Q: What is the target, and where does the binder sit?

A: It is a protein from Euryarchaeota containing a proteinase inhibitor I42 (chagasin) domain, and the sequence may cover just one domain. The site consists mostly of strands and nearby loops, mixing aromatic, aliphatic and charged side chains.

Q: The target sequence is: MEITINGFWTTKAGDVDPQQSITTPVSDFRFFYQIRHDSKSRQKVITKIFLDEKEISLVHEWLSNDGKETNFFEIESKYRKPGTHSLKFQIFEPVSAAVDAGPGKMIYETDVFNLIYTE

The starting design, an 84-residue minibinder, is: MEVVVRVSAKTLREVERLGRKVERIIDRFVRKHGARLEPPALVRLASGRWHLFYKVKGVSSDAQVRELERALRRFGDAVRVYRN

Computed backbone of the complex, before any changes:
Amino acid sequence: MEITINGFWTTKAGDVDPQQSITTPVSDFRFFYQIRHDSKSRQKVITKIFLDEKEISLVHEWLSNDGKETNFFEIESKYRKPGTHSLKFQIFEPVSAAVDAGPGKMIYETDVFNLIYTE
Amino acid sequence: MEVVVRVSAKTLREVERLGRKVERIIDRFVRKHGARLEPPALVRLASGRWHLFYKVKGVSSDAQVRELERALRRFGDAVRVYRN
Repeated sequence: MEITINGFWTTKAGDVDPQQSITTPVSDFRFFYQIRHDSKSRQKVITKIFLDEKEISLVHEWLSNDGKETNFFEIESKYRKPGTHSLKFQIFEPVSAAVDAGPGKMIYETDVFNLIYTE
Repeated sequence: MEVVVRVSAKTLREVERLGRKVERIIDRFVRKHGARLEPPALVRLASGRWHLFYKVKGVSSDAQVRELERALRRFGDAVRVYRN
């Protein structure tokens, strides 16, 4: 399976497509990403989201049949400090069909994206 | 328009229990208005907290969003509604 995430975005910055670097106020806490894939069937994956090399979110989500799955994540206030932050995504196959199955094999990892928080 | 309903709780059991209650309300809403409910995303945060995100597509007006907000108000801060 070919799979990619080309960036992330926030509607508060006026973005409508993935960016690899975003500058936004610390009050901005919700960001979007899109998994592009060639899966011919709906299947479940696990996406880990890292901020400054720390896992901040683990997402159980479904890949749609149309080759694009858009989702979002939130950054808790304690992590939203002014300055330059790194963002990275990893995608895994789940170890089983269970709703909360753990991550199995990693099938994709992004380059590092930049999130720049301003006051 | 797309609307997102976030369900939040400290444990998986609680977020699933609350999620089932919320999902029944969303199901009634989407049937009433001809909207669509996508499969939810289940999220574990670094804090250990859990979210369920329900994406509701095909919402046709702000009045419909306010209707959904009112139907979910009884869950307080554990349930939030966002417009996309």

What kind of evidence are we discussing?

A: Every structure and outcome reflects a computed prediction of the interface, not a laboratory measurement.

Q: How does changing the binder's serine 8 to alanine and serine 47 to lysine affect binding strength?

A: Predicted binding strength increases, making this mutant the best design so far. Position 8 has no steady target contact either way. Loop residue 47 gives up its hydrogen bond to target Glu76 and now sits near the similarly charged target Lys78. Binder Arg49 gains a salt bridge to Glu76, while binder Arg6 loses one to target Glu74 and binder Ala46 stops packing against target Ile56. Neither change can be credited alone.

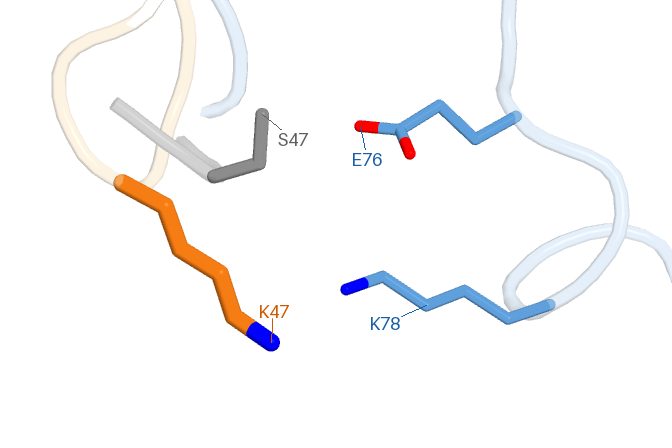
Serine 47 to lysine, with the old side chain gray, the new one orange, and target Glu76 and Lys78 blue. Throughout, dashed lines are the polar contacts of just the one model drawn; a bond that most other predictions lack is treated as absent in the text.

Q: Where does lysine 55 to arginine stand against the best design so far?

A: Far behind in the predictions. On the third strand, both side chains form a salt bridge with target Glu69 and a hydrogen bond to the target's Thr70 backbone, but arginine loses the bond to target Asn71. Binder Tyr82 and Asn84 also lose hydrogen bonds. Arginine's broader tip may fit less well despite its matching charge.

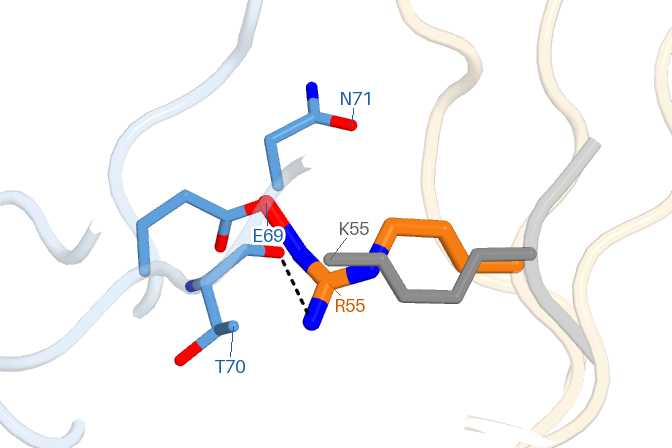
Lysine 55 to arginine, beside target Glu69, Thr70 and Asn71.

Q: Is arginine 83 to threonine an upgrade?

A: No, a large predicted downgrade, with no reliable placement of the binder. Arg83, on the fourth strand, only grazes target Arg30, so its contacts do not explain the drop.

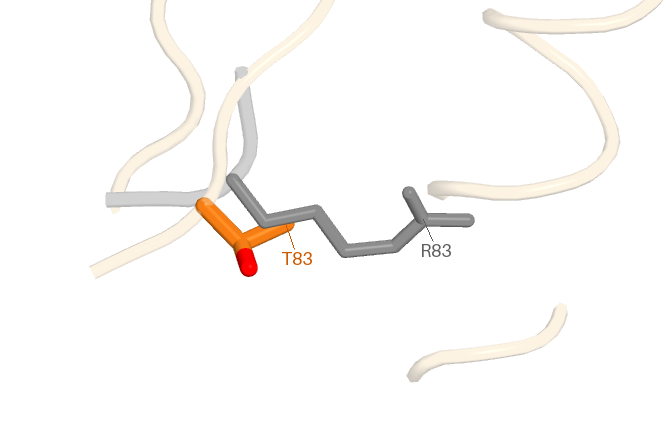
Arginine 83 to threonine, with no target residue near enough to draw.

Q: What is your verdict on leucine 42 to glutamate with valine 43 to isoleucine?

A: A major hindrance to modelled binding, leaving the binder's position uncertain. On the second strand, Leu42 pairs backbones with target His60 and rests against target His60 and Val99, while binder Val43 meets target Val59. Burying a charge could be costly, and isoleucine could crowd its neighbor, but their effects are not separated.

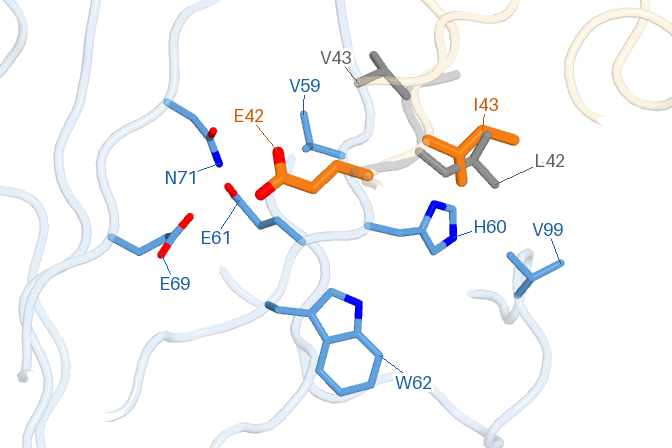
Leucine 42 to glutamate and valine 43 to isoleucine, overlaid on the earlier pose near target Val59, His60 and Val99.

Q: Is arginine 44 to glutamate likely to harm binding?

A: Yes, it is predicted to be very harmful, and no convincing complex emerges. Arg44, also on the second strand, pairs backbones with target Leu58 and forms a salt bridge with target Glu55. Reversing its charge probably turns attraction into repulsion.

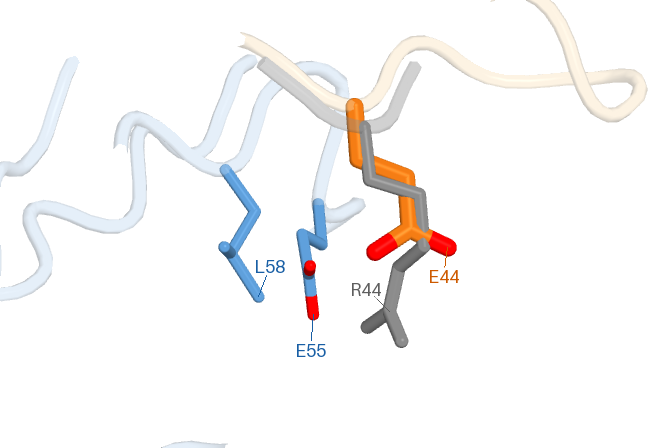
Arginine 44 to glutamate, beside target Glu55 and Leu58.

Q: What is the combined impact of leucine 12 to methionine, valine 43 to isoleucine, leucine 45 to tyrosine and lysine 55 to arginine?

A: Computed binding strength falls sharply, and the mutant cannot be placed with confidence. Beforehand, Leu12 in the first helix lies against target Asp100, binder Val43 meets target Val59, and binder Leu45 brushes target Ile56 and Ser57. Arg55 is unfavorable alone and may contribute, but that does not clear the other changes.

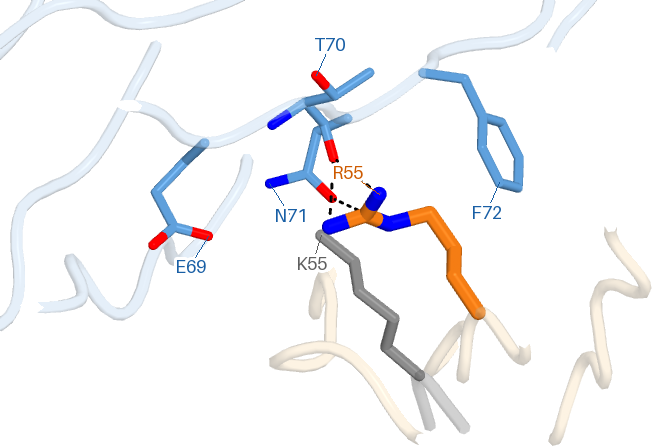
Lysine 55 to arginine, among target Glu69, Thr70, Asn71 and Phe72.

Q: Where does glutamate 38 to aspartate stand?

A: Far behind the best design so far, with no dependable predicted arrangement. Binder Glu38 reaches from a loop to form a salt bridge with target Arg42. Aspartate keeps the charge but is one carbon shorter, suggesting that reach matters.

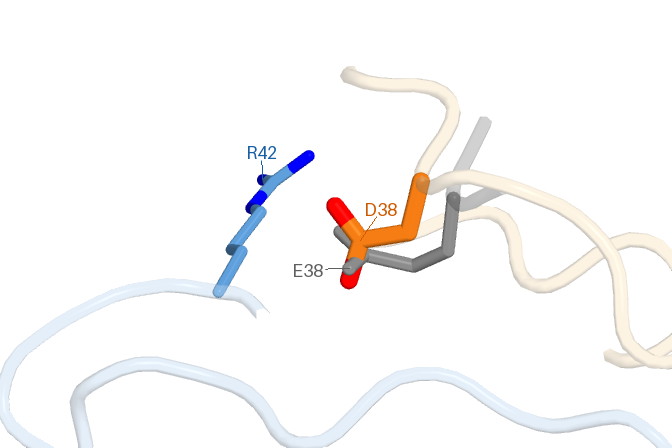
Glutamate 38 to aspartate, beside target Arg42.

Q: Is it an upgrade to combine glutamate 14 to arginine, glutamate 38 to arginine, lysine 55 to arginine and serine 60 to alanine?

A: No, a steep computed downgrade, with the binding geometry unresolved. Binder Glu14 and Ser60, in a helix and a loop, have no lasting target contacts. Arg38 would put a positive charge near target Arg42, and Arg55 is already unfavorable alone. Either could contribute.

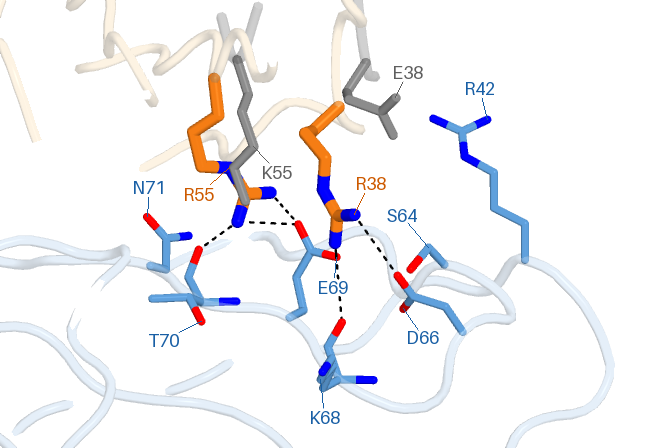
Lysine 55 to arginine and glutamate 38 to arginine, with target residues including Arg42, Glu69 and Asn71.

Q: Are alanine 41 to proline and tyrosine 82 to valine together a help, a hindrance or neither?

A: A severe predicted hindrance, without a trustworthy bound structure. Ala41, on the second strand, touches target Glu61. Tyr82, on the fourth, lies against target Arg30 and Phe72 and hydrogen bonds to target Glu74. Proline may distort its strand, while valine lacks tyrosine's ring and hydroxyl.

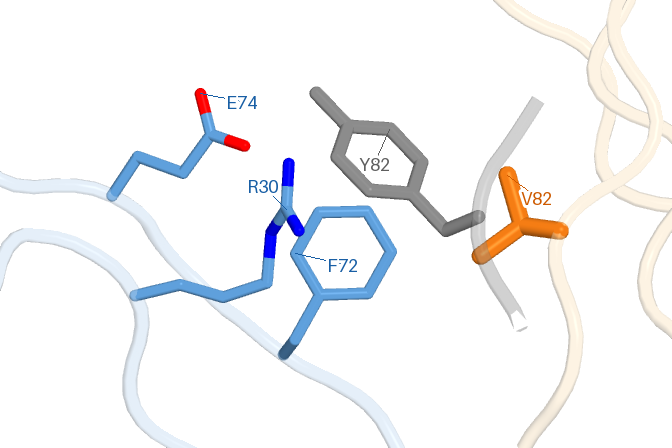
Tyrosine 82 to valine, beside target Arg30, Phe72 and Glu74.

Q: Is phenylalanine 53 to histidine likely to be harmful?

A: No, it is predicted to be beneficial, and this becomes the best design so far. Either ring on the third strand rests against target Phe72, and binder Arg6 now regains its salt bridge with target Glu74. Histidine may preserve ring packing while better suiting the polar surroundings.

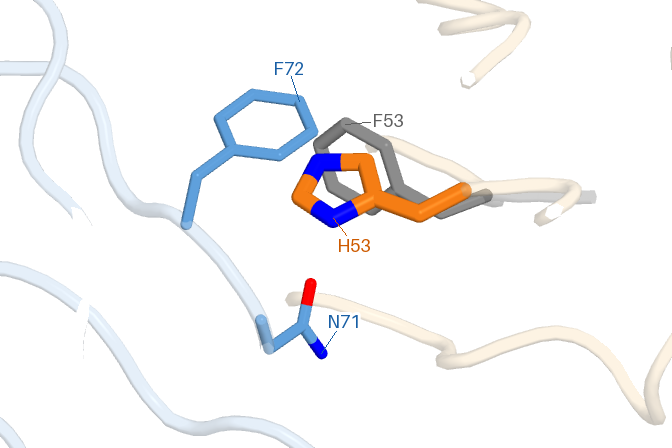
Phenylalanine 53 to histidine, beside target Asn71 and Phe72.

Q: What does alanine 41 to proline alone do to binding strength?

A: Predicted strength drops greatly, and the binder has no clear placement. Alanine contacts target Glu61, right beside binder Leu42's backbone pairing. Proline restricts backbone angles and lacks an amide hydrogen, so it plausibly disturbs that strand.

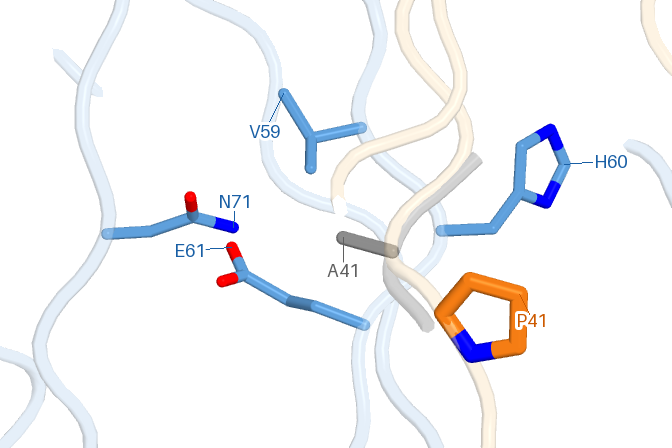
Alanine 41 to proline, overlaid on the earlier pose near target Val59, His60, Glu61 and Asn71.

Q: Where does returning lysine 47 to serine leave us?

A: About level in the predictions, so the best design so far keeps lysine. Serine removes the like charge near target Lys78 and hydrogen bonds to target Glu76, while binder Ala46 pairs backbones with target Ile56. However, binder Arg44 stops packing against target Leu58, and binder Asn84 loses its bond to target Arg30. These shifts may cancel.

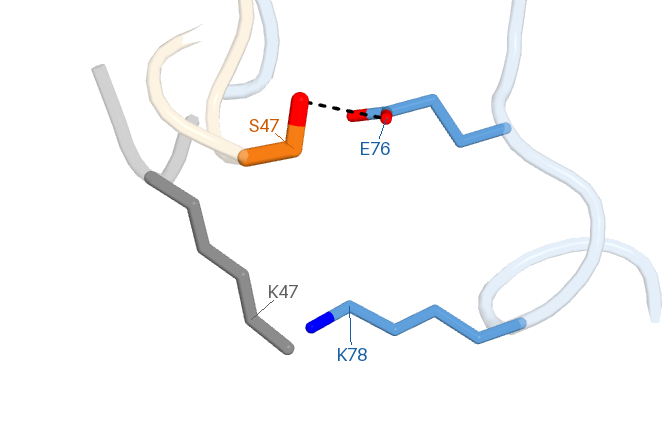
Lysine 47 to serine, beside target Glu76 and Lys78.

Q: Is proline 40 to tyrosine with histidine 53 to valine an upgrade?

A: No, a large modelled downgrade. Loop residue 40 still only skims target His60 and Trp62, now also Val99, and binder Val53 still meets target Phe72. Target Arg30 swaps its hydrogen bond from binder Asn84 to Tyr82. These contacts explain little, though losing proline's rigidity or histidine's ring might matter.

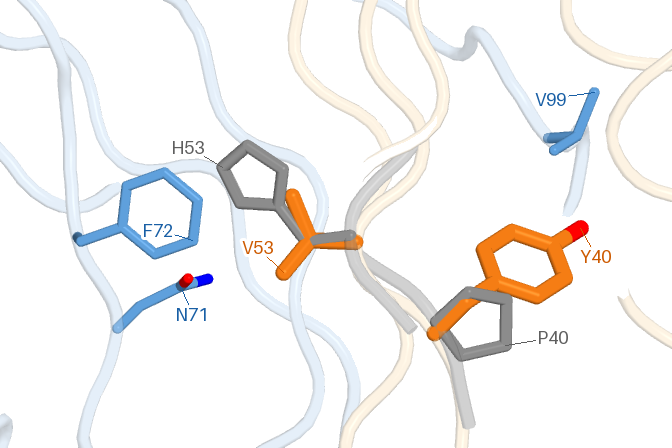
Histidine 53 to valine and proline 40 to tyrosine, with target Asn71, Phe72 and Val99.

Q: Does leucine 12 to lysine help or hinder?

A: Neither, really, by prediction, so it is not kept. Lysine still lies against target Asp100 and adds a salt bridge to it, but binder Leu42 loses its packing with target Val99. A new charge pair may barely repay the cost of shedding water.

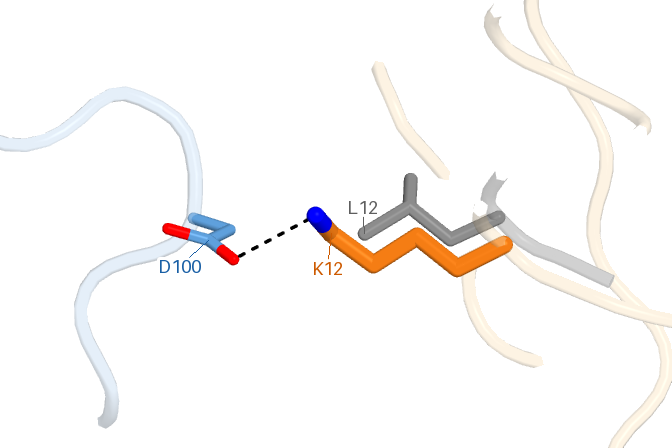
Leucine 12 to lysine, beside target Asp100.

Q: Is tyrosine 82 to lysine likely to harm binding?

A: Yes, the expected harm is large. Lysine still touches target Arg30, now bringing a like charge, and loses tyrosine's contacts with target Phe72 and Glu74. Binder Arg6's salt bridge and Asn84's hydrogen bond also disappear. A neutral ring seems to suit this patch better.

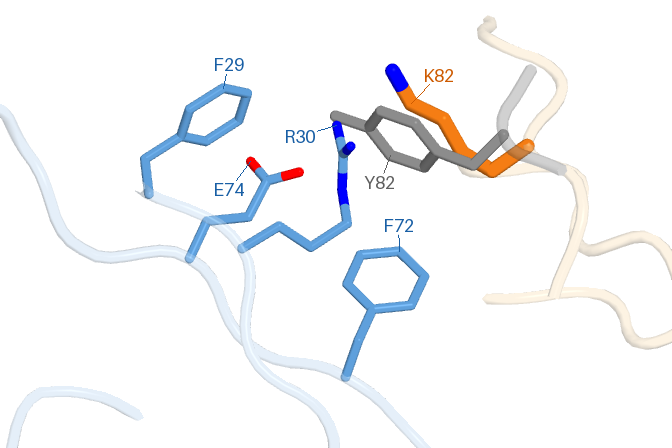
Tyrosine 82 to lysine, among target Phe29, Arg30, Phe72 and Glu74.

Q: What is the impact of combining leucine 12 to lysine, lysine 47 to serine, histidine 51 to glutamine and arginine 83 to tyrosine?

A: Predicted binding strength increases, and all four changes are kept. Binder Lys12 forms a salt bridge with target Asp100, Ser47 bonds to target Glu76, and Ala46 pairs with target Ile56. On the third strand, Gln51 hydrogen bonds to target Glu74, which histidine hardly reaches. Binder Tyr83 merely brushes target Phe32, giving up a backbone hydrogen bond to target Arg30. Binder Tyr82 loses its bond to Glu74, and binder Leu42 and Arg44 lose some packing. Lys12 and Ser47 are each neutral alone, so the gain may come from the other changes or from the combination.

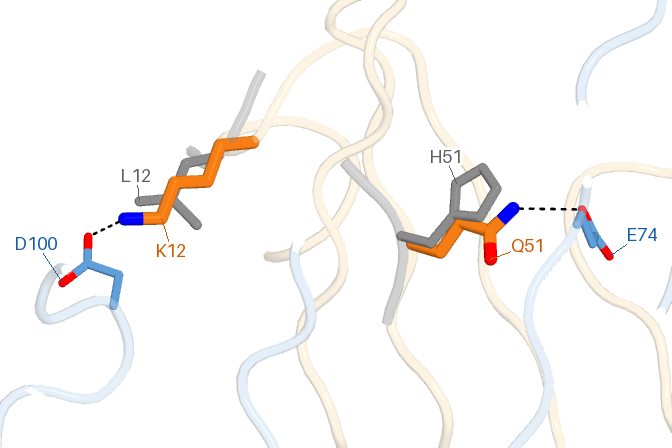
Leucine 12 to lysine and histidine 51 to glutamine, with target Asp100 and Glu74.

Q: Which design is best overall?

A: That last mutant, which has a confidently modelled interface and is predicted to be far better than the start. It carries Ala8, Lys12, Gln51, His53 and Tyr83, with Ser47 restored.

Its sequence is: MEVVVRVAAKTKREVERLGRKVERIIDRFVRKHGARLEPPALVRLASGRWQLHYKVKGVSSDAQVRELERALRRFGDAVRVYYN

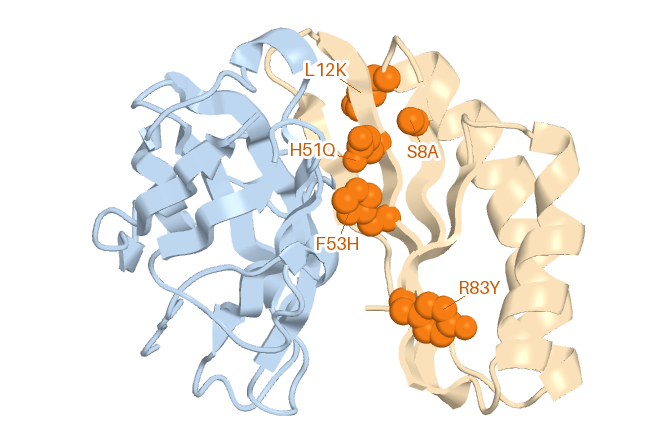
The final complex, with the target pale blue, the binder pale orange and side chains that differ from the start as orange spheres.

Q: What does this target want from a binder?

A: The predictions favor backbone pairing from binder Leu42, Arg44 and Ala46 to target His60, Leu58 and Ile56, supported by nonpolar packing from binder Leu42 and Val43. They favor rings at binder positions 53 and 82 against target Phe72, specifically histidine and tyrosine. Around these, they favor glutamate at 38 for target Arg42 and lysine at 55 for target Glu69. Binder Lys12, Ser47, Gln51 and Tyr83 are favored as a set.

They disfavor proline at binder position 41, glutamate at 44, lysine at 82 and threonine at 83. Even aspartate at 38 and arginine at 55 fare far worse, suggesting that length and shape matter alongside charge.